Researcher: The target is a DUF2383 domain-containing protein from Chitinophaga: MQQGKTAAVLEDLIKINNDRIEGYEKAMKQAEDEDLKMLFGRMLEESRQYTEELNRLPGSQSDDGEKDTTMAGKIYRTWMDVKVSFGGADRHSILASCEFGEDAAQKSYRQALEQDLPEDVRTVVARQQAALKASHDKIRHLRDIEAVNK

The starting design is an antibody Fv: VH: EVQLVESGGGLVQPGGSLRLSCAASGFDFSSYWMNWVRQAPGKGLEWVGEILNSAGSYTTHYAESVKGRFTISRDDSKNSLYLQMNSLKTEDTAVYYCARVNLSLSPKLFSVYPFDPWGQGTTVTVSS VL: DIVMTQTPLSLSVTPGQPASISCKSSQSLLGYNGKNFLNWVLQKPGQSPQRLIYEASKRDSGVPDRFSGSGSGTDFTLKISRVEAEDVGVYYCMQNKKNTTFGQGTKLEIK

How does it sit?

Modeller: All structures and binding outcomes here are computed, with nothing measured in a lab. Numbering is sequential along each chain.

The antibody covers two target helices and their connecting loop. Heavy W33, F110 and V112 gather around target M38, heavy E50 forms a salt bridge with target K37, and heavy S57 hydrogen-bonds to target E25. The light chain's CDR-L1 and CDR-L3 face the target's acidic stretch, E32 to D35.

Researcher: In the model, does light K97R tighten or loosen the complex?

Modeller: It tightens the modelled complex and joins the parent sequence, the best design so far. In CDR-L3, arginine keeps lysine's salt bridge to target D33 and backbone bond to target E34, and adds a bridge to target D35, though light K98 loses its bridge to target E32. Arginine's broader charged group may suit this acidic patch.

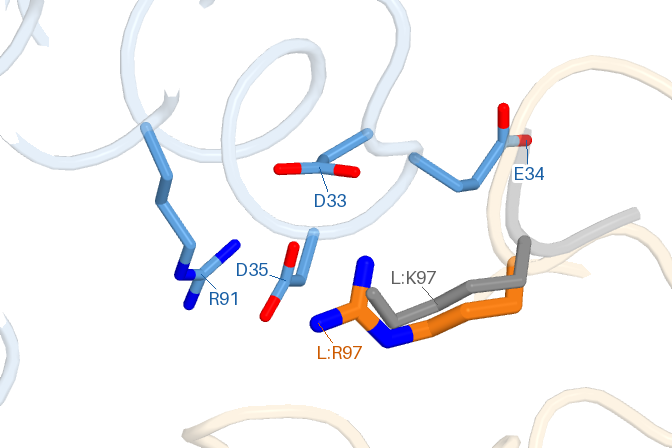
Light K97R, with the old side chain gray, the new one orange, and target D33, E34, D35 and R91 blue. Each close-up shows one of several predicted models, with close polar atoms joined by dashes; the discussion ignores those that don't recur across predictions.

Researcher: Is the heavy W33E mutant predicted to improve on the parent sequence?

Modeller: No, it is a large step backward. The CDR-H1 tryptophan rests against target K37 and M38, whereas the mutant cannot be placed reliably. A small, charged glutamate probably cannot replace that broad nonpolar surface.

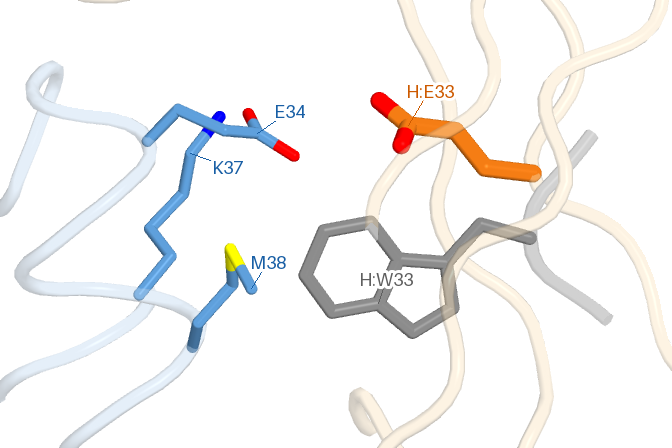
Heavy W33E beside target E34, K37 and M38.

Researcher: Should I worry that light Y32H might wreck binding?

Modeller: No, it is predicted to enhance binding, and it is carried forward. The CDR-L1 tyrosine lies against target D35, L39 and L142, with a backbone bond to that aspartate. Histidine trades these for a hydrogen bond to target R91. Light R97 no longer sits near that like charge, and the heavy S106 backbone bonds to target R42, so the benefit may be partly indirect.

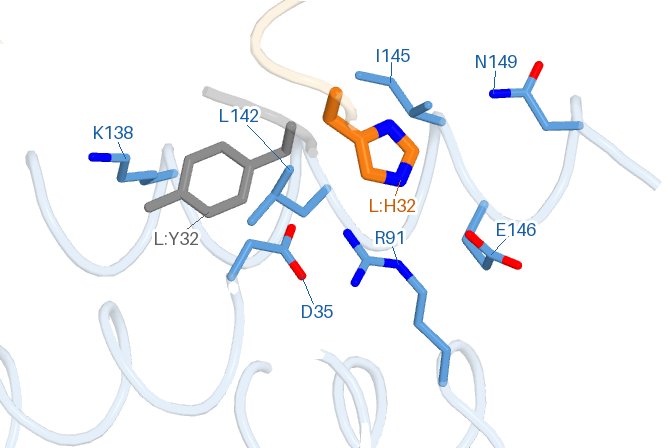
Light Y32H with nearby target residues including D35, R91 and L142.

Researcher: If light R97K were the only difference from the parent sequence, would binding remain the same?

Modeller: No, predicted binding decreases, so arginine stays. Both residues now show only the backbone bond to target E34, and the mutant adds a bond from the heavy L105 backbone to target R42. These contacts don't explain the preference.

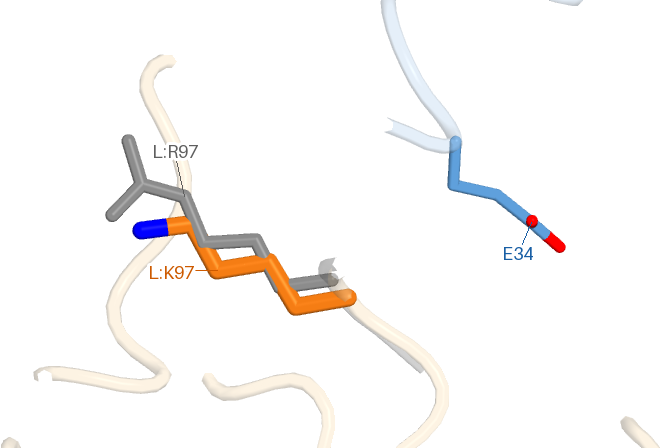
Light R97K next to target E34.

Researcher: Would heavy S54R/light N99S compromise the hold on the target?

Modeller: Unlikely; the predicted hold stays about the same, and neither change is kept. In CDR-H2, arginine retains the backbone bond to target R48 and gains a salt bridge to target E45, but brings its charge close to target R48. In CDR-L3, serine loses asparagine's hydrogen bond to target K37 and its packing against target E32. Gains and losses may cancel.

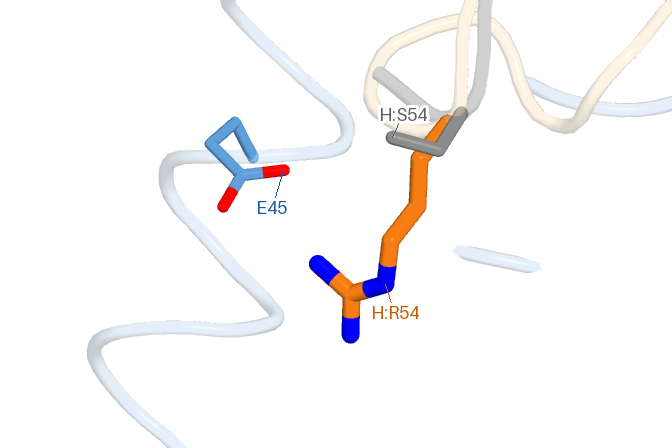
Heavy S54R near target E45.

Researcher: Say we put in heavy S57V. Gain, loss, or no real change?

Modeller: A large predicted loss. This CDR-H2 serine hydrogen-bonds to target E25 and R48. Valine still touches target E25 but has no hydroxyl and makes neither bond, and the heavy A55 backbone lets go of target R48. That polar network appears important.

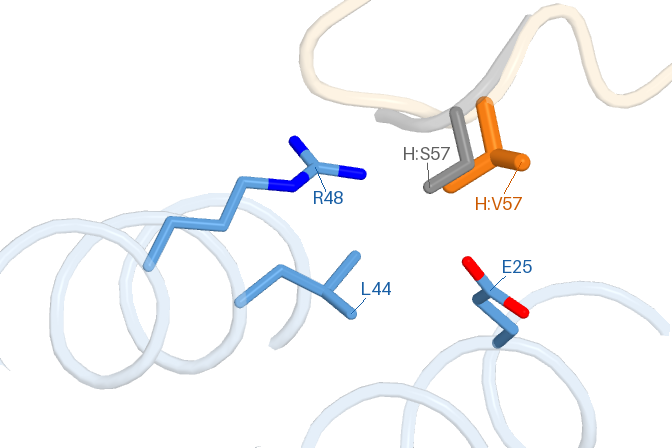
Heavy S57V among target E25, L44 and R48.

Researcher: Does heavy S57Y tighten or loosen the modelled complex?

Modeller: It loosens it greatly. Tyrosine lies against target E25, L44 and R48, hydrogen-bonding only to the last. Nearby, heavy L52 loses contact with target M28, heavy A55 with target E45, and heavy S54 with target R48. A hydroxyl alone seems insufficient, and the bulky ring probably displaces the loop.

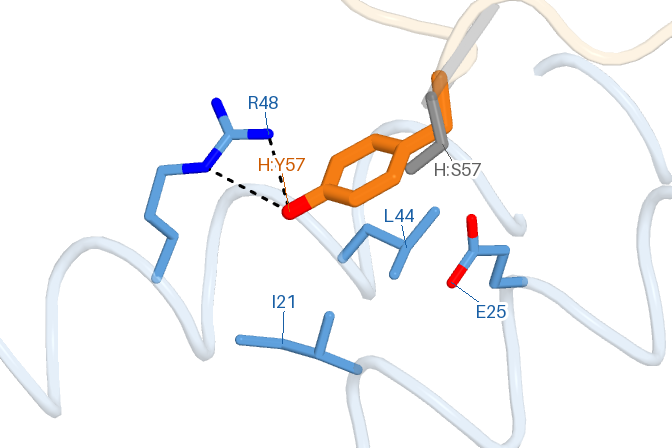
Heavy S57Y with target I21, E25, L44 and R48.

Researcher: Is light N99L expected to be an improvement?

Modeller: No, a big step backward. Leucine preserves the backbone bond and packing with target E32, but cannot make asparagine's hydrogen bond to target K37. Heavy S106 also loses its bond to target R42. Despite new contacts elsewhere, including a salt bridge from light K98 to target D33, the polar amide appears to matter.

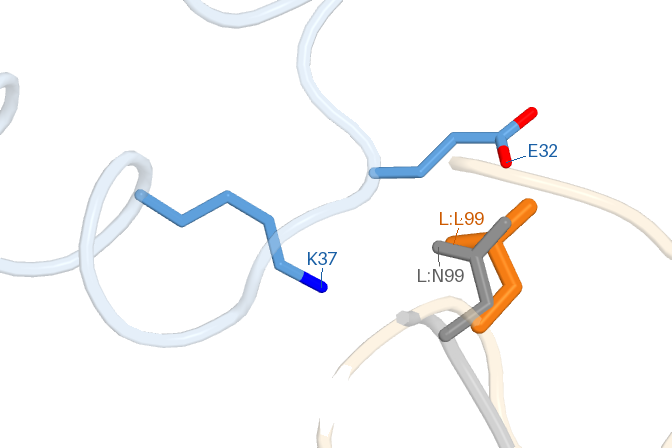
Light N99L beside target E32 and K37.

Researcher: I'm worried heavy E50Y/L52I might wreck binding. Should I be?

Modeller: Yes, binding is predicted to worsen sharply. In the parent sequence's CDR-H2, heavy E50 pairs with target K37 and heavy L52 touches target M28. The mutant has no dependable placement. Removing the charge that partners the lysine is a plausible cause, but this pair doesn't separate the changes.

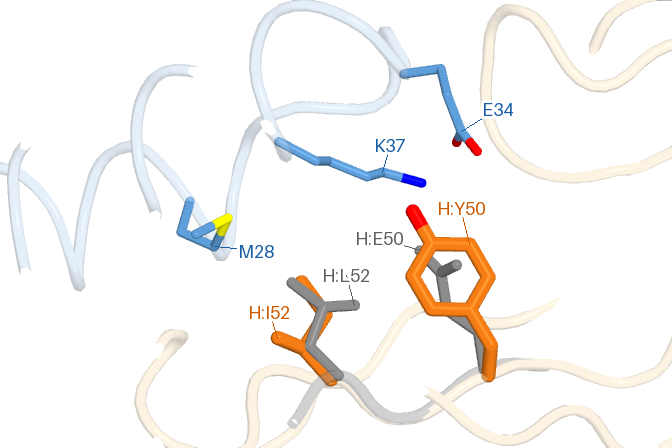
Heavy E50Y/L52I laid onto the parent sequence's pose, with target M28, E34 and K37.

Researcher: With heavy T59V as the only difference, would binding stay the same?

Modeller: No, it is expected to decrease. At this CDR-H2 position, both side chains rest against target M28 and K29. Valine swaps a hydroxyl for a methyl, so polarity may count, though the contacts reveal no cause.

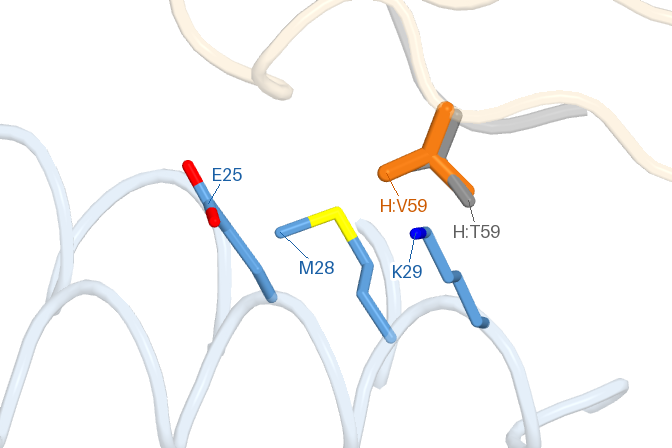
Heavy T59V near target E25, M28 and K29.

Researcher: Would light H32W/N96R compromise the binder's hold?

Modeller: Yes, the predicted hold weakens. Tryptophan gives up histidine's bond to target R91, instead bonding to target D35 and lying against target L39, K138 and L142. In CDR-L3, asparagine only grazes target E34, while arginine forms a salt bridge with it but approaches the positive target K37. Heavy H61 and S106 lose contacts, while heavy L105 and light F37 gain some. Neither change can be blamed alone.

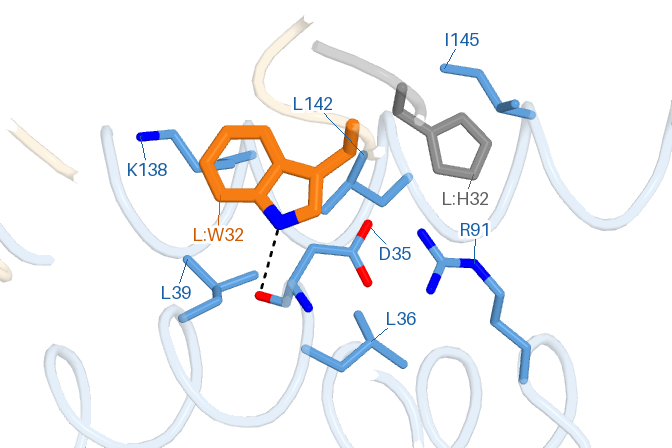
Light H32W with target residues including D35, L39, R91, K138 and L142.

Researcher: Say we make heavy L52I by itself. Gain, loss, or no real change?

Modeller: No real change in predicted binding, so leucine stays. Isoleucine, similarly sized and nonpolar, keeps the contact with target M28 and also reaches target K37. This points to heavy E50Y as the likelier problem in their shared mutant.

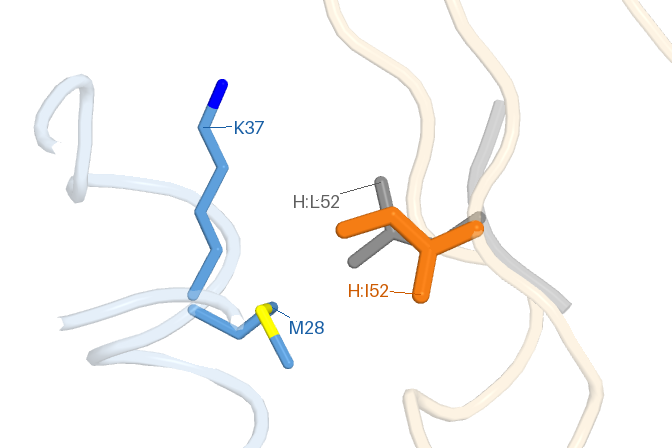
Heavy L52I beside target M28 and K37.

Researcher: Does heavy S54K/A55Q tighten or loosen the computed complex?

Modeller: It tightens it, and both changes enter the parent sequence. Both CDR-H2 positions keep their backbone bonds to target R48. Glutamine retains alanine's contact with target E45 and extends to target G41, where the lack of a side chain may leave room. Lysine adds no contact, but the credit cannot be divided.

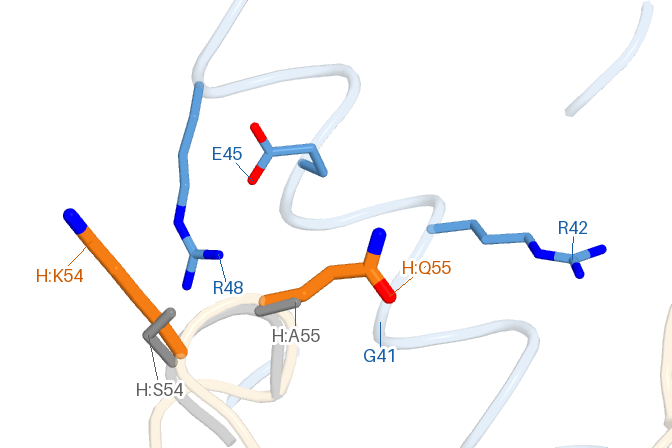
Heavy S54K/A55Q with target G41, R42, E45 and R48.

Researcher: Is heavy S57Y/V112Y predicted to improve on that parent sequence?

Modeller: No, it falls far behind, with no trustworthy bound arrangement. It replaces both the serine bonded to target E25 and R48 and the CDR-H3 valine lying against target E34 and M38. Heavy S57Y is already very damaging alone, so the effect of heavy V112Y remains unknown.

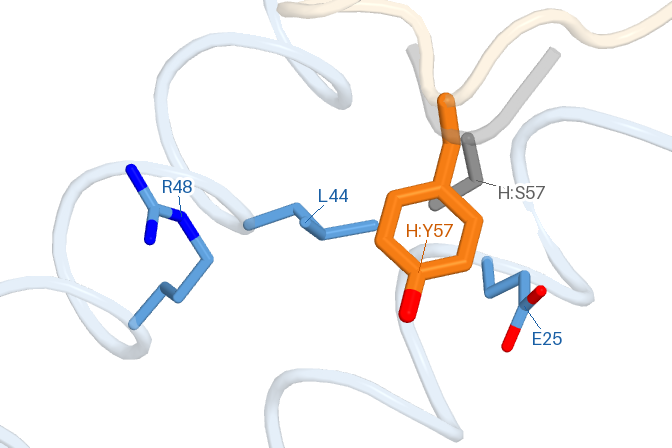
Heavy S57Y near target E25, L44 and R48.

Researcher: Should I worry about heavy P107Y harming binding?

Modeller: No, it seems to leave predicted binding alone. The CDR-H3 proline just brushes target R42. Tyrosine makes fuller contact without evident benefit, perhaps because the position is peripheral, so proline stays.

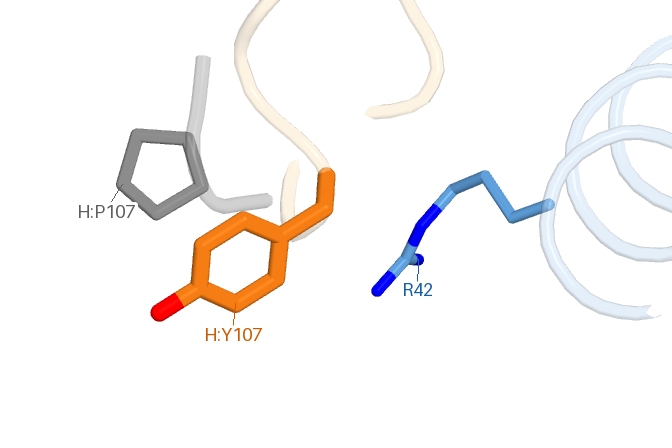
Heavy P107Y next to target R42.

Researcher: Which design comes out best overall?

Modeller: The one carrying light Y32H/K97R and heavy S54K/A55Q. It is predicted to bind far better than the start, with a confidently modelled interface: VH: EVQLVESGGGLVQPGGSLRLSCAASGFDFSSYWMNWVRQAPGKGLEWVGEILNKQGSYTTHYAESVKGRFTISRDDSKNSLYLQMNSLKTEDTAVYYCARVNLSLSPKLFSVYPFDPWGQGTTVTVSS VL: DIVMTQTPLSLSVTPGQPASISCKSSQSLLGHNGKNFLNWVLQKPGQSPQRLIYEASKRDSGVPDRFSGSGSGTDFTLKISRVEAEDVGVYYCMQNRKNTTFGQGTKLEIK

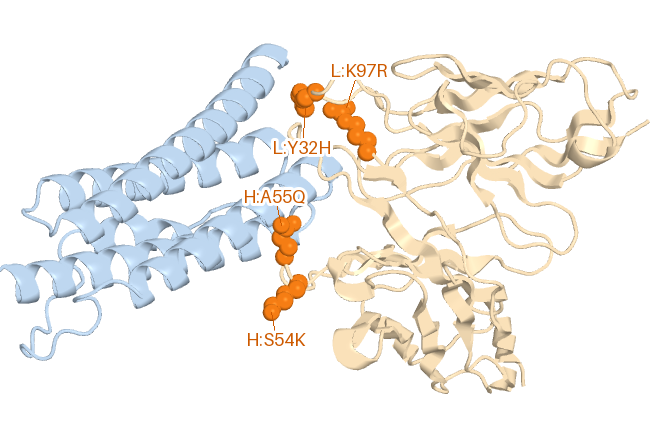
The whole final complex, with the target pale blue, the binder pale orange, and side chains that differ from the start as orange spheres.

Researcher: What does this target want from a binder?

Modeller: The predictions favor nonpolar packing around target M38, bordered by well-placed polar groups. That means a broad aromatic at heavy W33, with target K37 met by an amide at light N99 and probably an acid at heavy E50. Target E25 and R48 are best served by a small hydrogen-bonding residue at heavy S57.

They also favor arginine over lysine at light 97, histidine over tyrosine at light 32, threonine over valine at heavy 59, and heavy K54 and Q55 together. Isoleucine at heavy 52 and tyrosine at heavy 107 appear tolerated.

They argue against glutamate at heavy 33, bulk at heavy 57, and nonpolar replacements for heavy S57, heavy T59 or light N99. Adding contacts alone does not reliably improve predicted binding.